Side-chain swaps in a minibinder against a Butyrivibrio nucleotidyltransferase

A phenylalanine stands among charged neighbours on our target, a polymerase beta nucleotidyltransferase domain-containing protein from Butyrivibrio. Its ring offers a greasy foothold to a 90-residue minibinder.

The target: MCNIVTMKNNVGDSFGVADIKKDIIEEIIKIAAECKLIDTIYLFGSSLEKRCTKRSDIDLAIVSNVTRSRLFRSKSYDDFKTKLYKINEDQDYDILTFNSQAALDKSKEFVARDILTKGKIIFKNV

The starting binder: QFDLEDEETDDEIVEKTADFLAAKGYVSAEEVERVLEEAFRSIREFGEPLVDQEEFEKLDGKLSDDDADIIYEAIQVVFYRYVFKPRMAA

That phenylalanine is target F110, and the binder meets it with D6, in a loop, and Y80, in helix 4. This helix supplies most of the interface, running from the target's basic R68 and R73, past hydrophobic L96 and F44, to acidic D57, D59 and D94.

All structures and effects on binding here are computed by a model, not measured. Each design modifies the best one so far, called the working design.

D66E, in helix 4, leaves predicted affinity about the same. The aspartate only grazes target T67, and the longer glutamate finds no lasting partner, so there seems to be little at stake here. D66 stays.

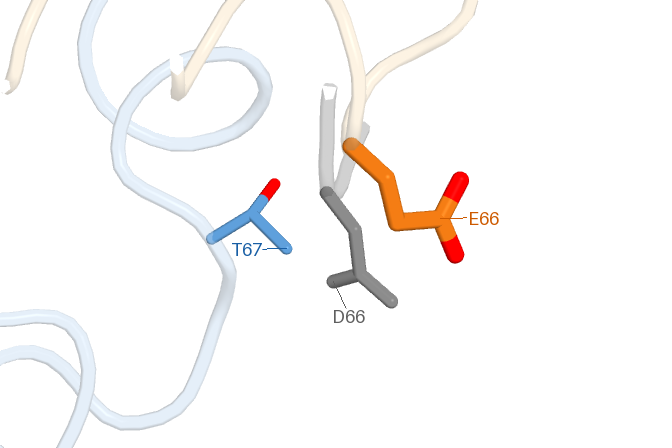
D66E beside target T67, with the old side chain in gray, the new one in orange and the target in blue. Here and below, any dashes link polar atoms that lie close in one sampled model; the text counts only contacts that most of the models share.

D6E+R87K is predicted to improve binding. In the loop, E6 still rests against target F110 but sheds the aspartate's close approach to target E109, which may ease repulsion. On helix 4, K87 keeps the arginine's salt bridges to target D57, D59 and D94. Neither swap can be credited alone, and both enter the working design.

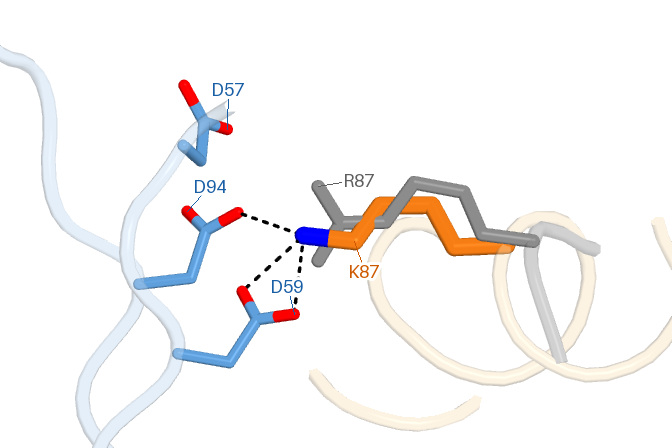
R87K with target D57, D59 and D94.

With F79W, predicted affinity increases. This helix 4 position faces a target strand, where the phenylalanine lies against L96 and the tryptophan against I95. The broader ring may cover the strand better. Elsewhere, binder D69 gains a hydrogen bond to the backbone of target R68, while binder F84 loses touch with target D59. W79 is kept.

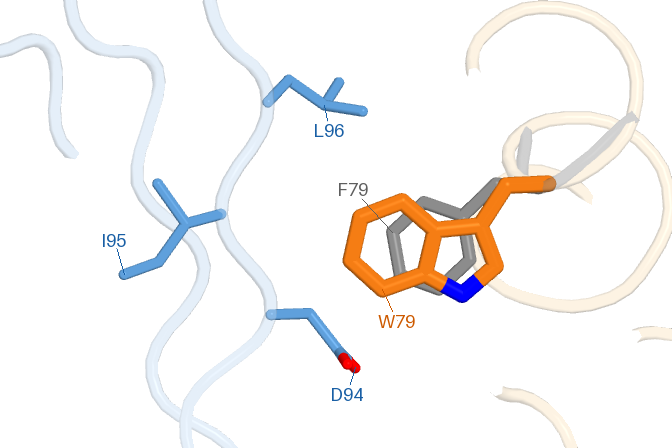
F79W alongside target D94, I95 and L96.

E6L+E73D is predicted to destabilize the complex severely. Where E6 brushes target E109 and F110, leucine settles against E109, a poor chemical partner for a hydrocarbon. In helix 4, D73 preserves the salt bridge to target R68. Farther off, binder Y80 loses its hydrogen bond to the backbone of target V111, and binder M88 leaves target G45, hinting that the helix shifts. Both swaps are dropped.

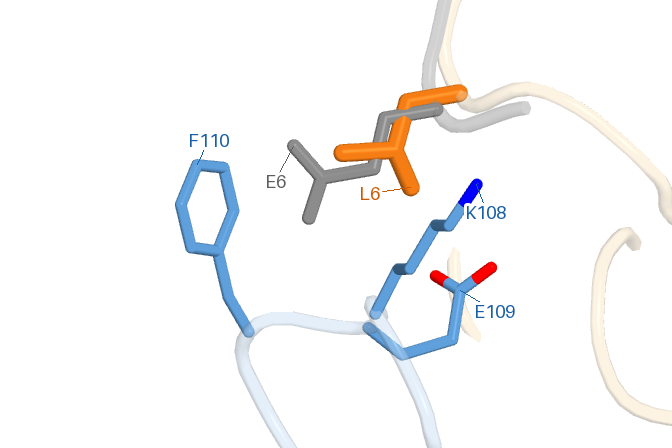
E6L near target K108, E109 and F110.

F84I makes the design more likely to bind, by the model. The isoleucine, in helix 4, holds on to target F44 and D94 but not L96. Binder Y80 moves its hydrogen bond from the backbone of target V111 to that of F110, and binder K87 loses its salt bridge to target D59. A compact side chain may fit more easily, though the contacts do not clearly explain the gain. I84 carries forward.

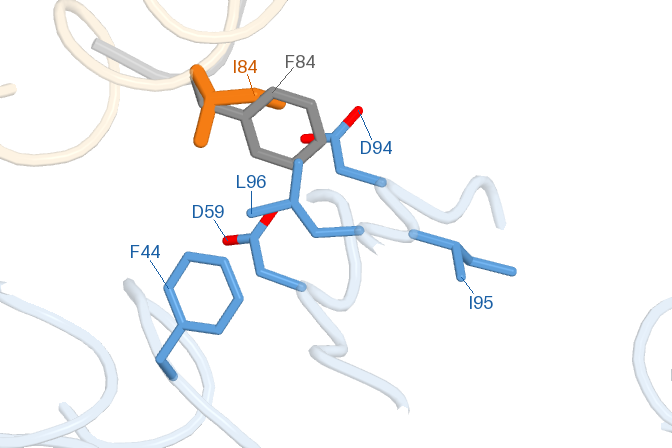
F84I among target F44, D59, D94, I95 and L96.

Predicted affinity decreases with E6D+M88R. The shorter D6 still touches target F110 but lacks the salt bridge that E6 now makes with target R113. In helix 4, R88 pairs with target D114, yet gives up the methionine's contact with target F44 and brings positive charge near target R51. Either swap could be responsible, and neither is kept.

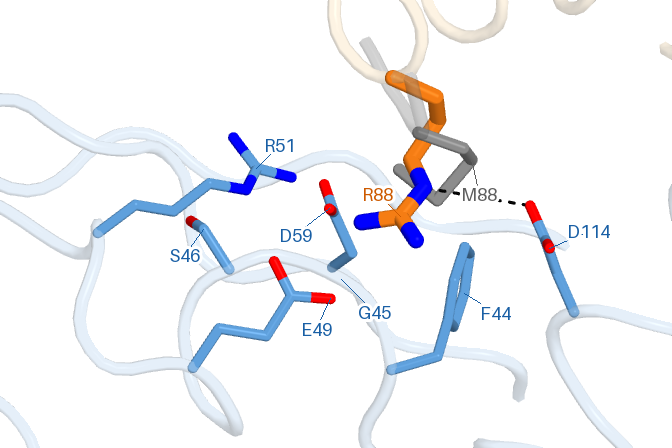
M88R and its target neighbours, including F44, G45, R51 and D114.

V77Y is predicted to impair binding. The valine on helix 4 nestles against target F110, whereas tyrosine makes no consistent contact with the target. The ring is probably too large to use the same space, and the working design retains V77.

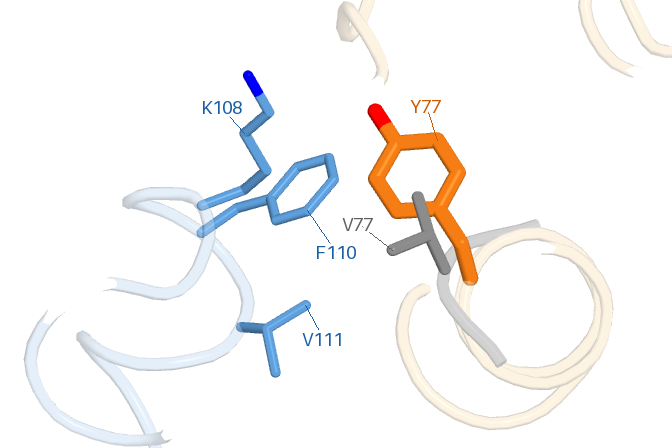
V77Y with target K108, F110 and V111.

D3Q is predicted to stabilize the complex. This loop position trades a salt bridge with target K106 for a hydrogen bond to the backbone of S107 and contact with K108. The longer, neutral amide may suit that target loop better. The gain comes even though binder E6 now lies near target D114, and binder D69 and E73 near target E109, all of them acidic. Q3 joins the working design.

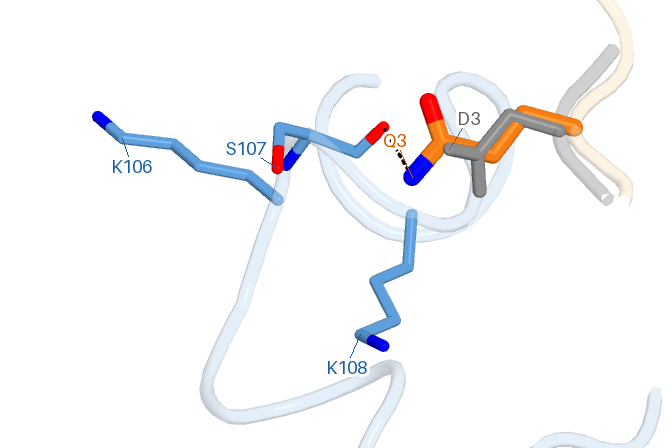
D3Q beside target K106, S107 and K108.

D60S makes no appreciable difference to predicted binding. Serine removes the salt bridge from helix 3 to target R73, while binder D65 picks up a hydrogen bond to target S69, perhaps in compensation. D60 remains.

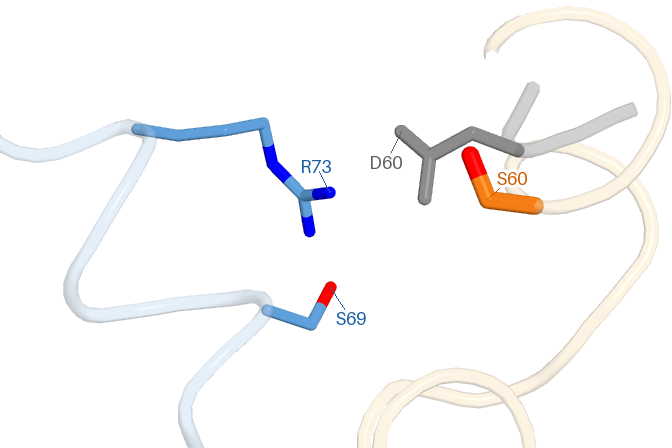
D60S with target S69 and R73.

With E6I, the design is less likely to bind, by the model. Isoleucine leans on target K108 and F110 but cannot replace the salt bridge to R113. Several like-charge approaches disappear too, apparently without making up the loss. This suggests that position 6 benefits from pairing a charge as well as covering the ring, and E6 stays.

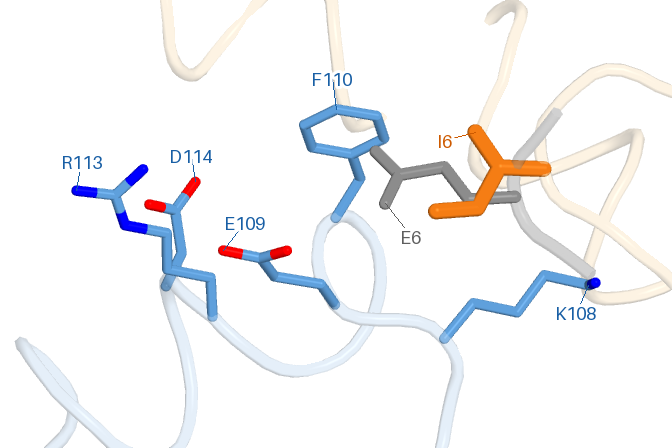
E6I among target K108, E109, F110, R113 and D114.

E6F+Y72W lowers predicted affinity. F6 meets target F110 but again forfeits the bridge to R113. In helix 4, W72 keeps the tyrosine's contacts with target R68 and F72 and loses the one with S69. The cost cannot be divided between the swaps, and both are set aside.

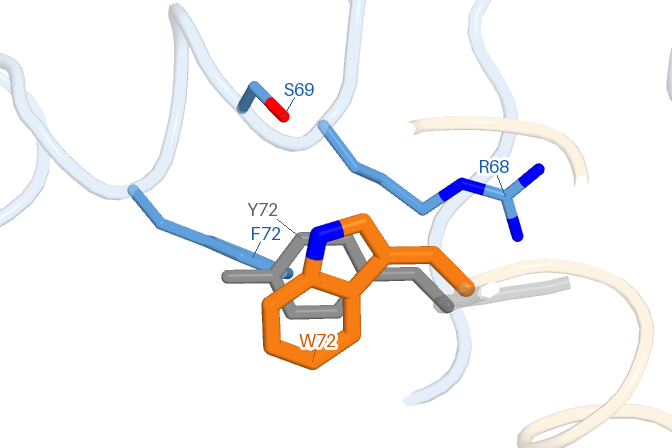
Y72W next to target R68, S69 and F72.

E73D on its own is predicted to impair binding. The aspartate exchanges an awkward contact with target E109 for a salt bridge to target R68, which looks favorable, so the local contacts do not explain the result. Binder Y80 does lose its hydrogen bond to target D114, and aspartate generally suits helices less well than glutamate, either of which may matter. E73 is retained.

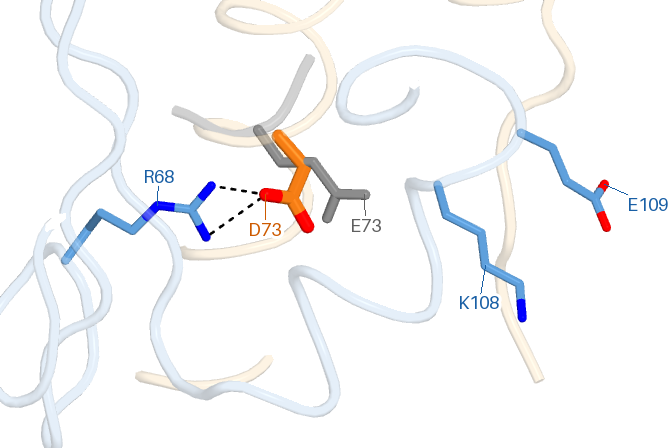
E73D with target R68, K108 and E109.

Q1V leaves the design about as likely to bind, by the model. At the tip of the binder's loop, glutamine has no regular partner and valine only skims target K106. The position seems peripheral, and the swap is not adopted.

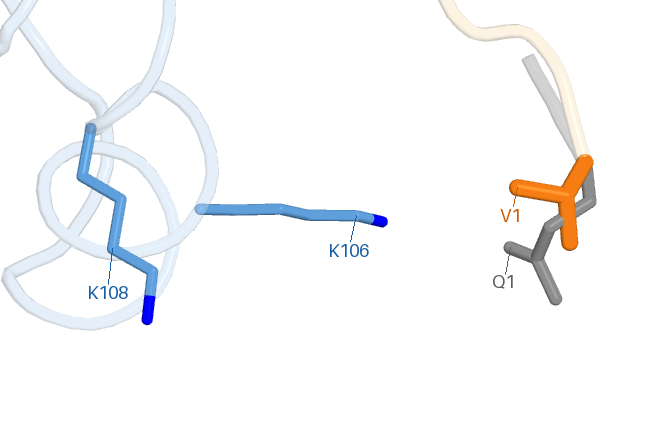
Q1V near target K106 and K108.

Predicted affinity decreases sharply with Q76V. From the middle of helix 4, glutamine lies against target L96 and hydrogen-bonds to the backbone of T97. Valine is shorter and its side chain cannot form that bond. With it, the model cannot place the binder reliably, so there are no new contacts to interpret. Q76, plausibly an anchor for the helix, stays.

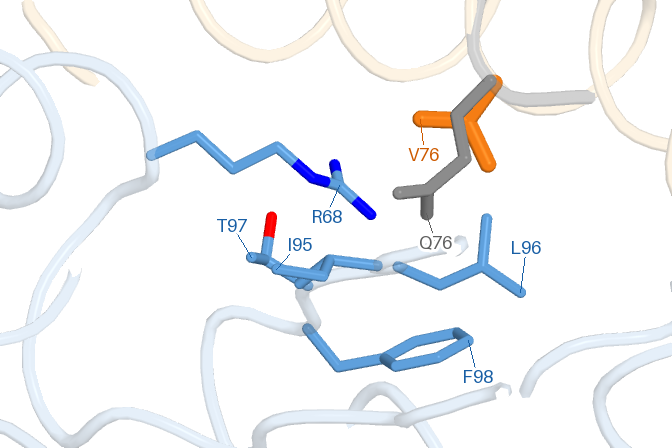
Q76V with target R68, I95, L96, T97 and F98.

W79Y has essentially no effect on predicted affinity. In the working design, tryptophan now covers target D94 and L96. Tyrosine keeps the L96 contact and hydrogen-bonds to D94, apparently an even trade. W79 remains.

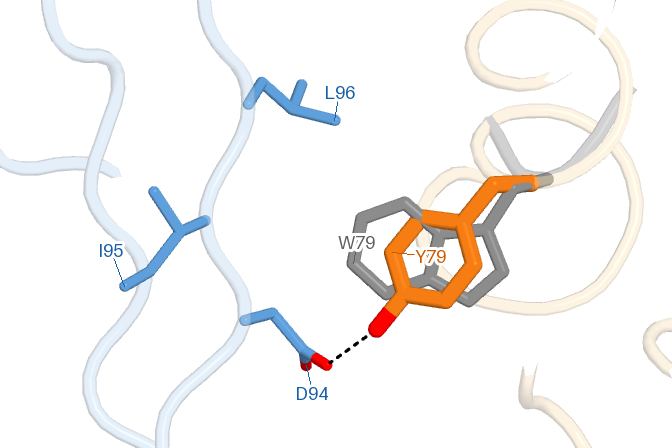
W79Y alongside target D94, I95 and L96.

Y80F+A90W is predicted to destabilize the complex. Y80 sits against target V111, D114 and I115 and hydrogen-bonds to D114. Lacking the hydroxyl, F80 loses that bond and touches target L96 and V111. At the binder's tail, A90 grazes target R51 and W90 merely brushes K118. The missing hydrogen bond is a plausible cause, but the pair does not isolate it. Neither swap is kept.

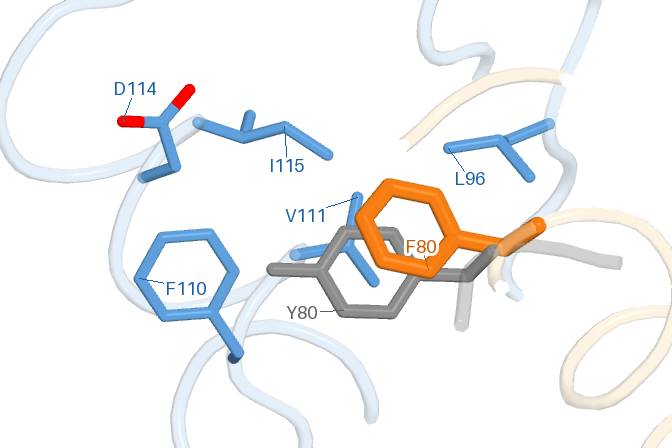
Y80F among target L96, F110, V111, D114 and I115.

The best design overall is D3Q+D6E+F79W+F84I+R87K, with a confidently modelled interface and far higher predicted affinity than the start.

Its sequence: QFQLEEEETDDEIVEKTADFLAAKGYVSAEEVERVLEEAFRSIREFGEPLVDQEEFEKLDGKLSDDDADIIYEAIQVVWYRYVIKPKMAA

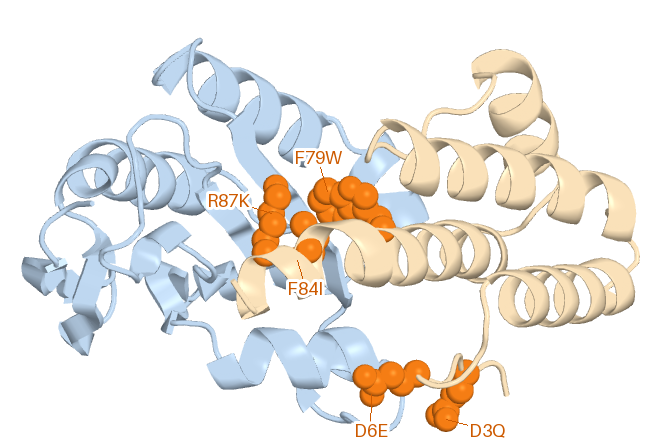
The final complex, with the target in pale blue, the binder in pale orange and side chains that differ from the start as orange spheres.

Against this target, the predictions favor a long helix laid over the strand that carries target D94, L96 and T97. At its center they favor glutamine at binder position 76, able to reach the target backbone. Nearby, tryptophan or tyrosine serves at 79, and compact hydrophobic residues do better than the rings tried at 77 and 84. Binder Y72, Y80 and M88 add packing, though their replacements appear only in paired swaps.

Around that core, the favored design mostly matches charges. Binder D60, D65 and D69 face the target's arginines, with D60 apparently dispensable, and binder K87 faces target D57 and D94. In the binder's loop, the predictions favor glutamine at 3 and a glutamate at 6 that reaches both target F110 and R113. They argue against hydrophobic replacements at 6, shortening E73 to aspartate, a bulky tyrosine at 77 and, most strongly among single swaps, valine in place of Q76.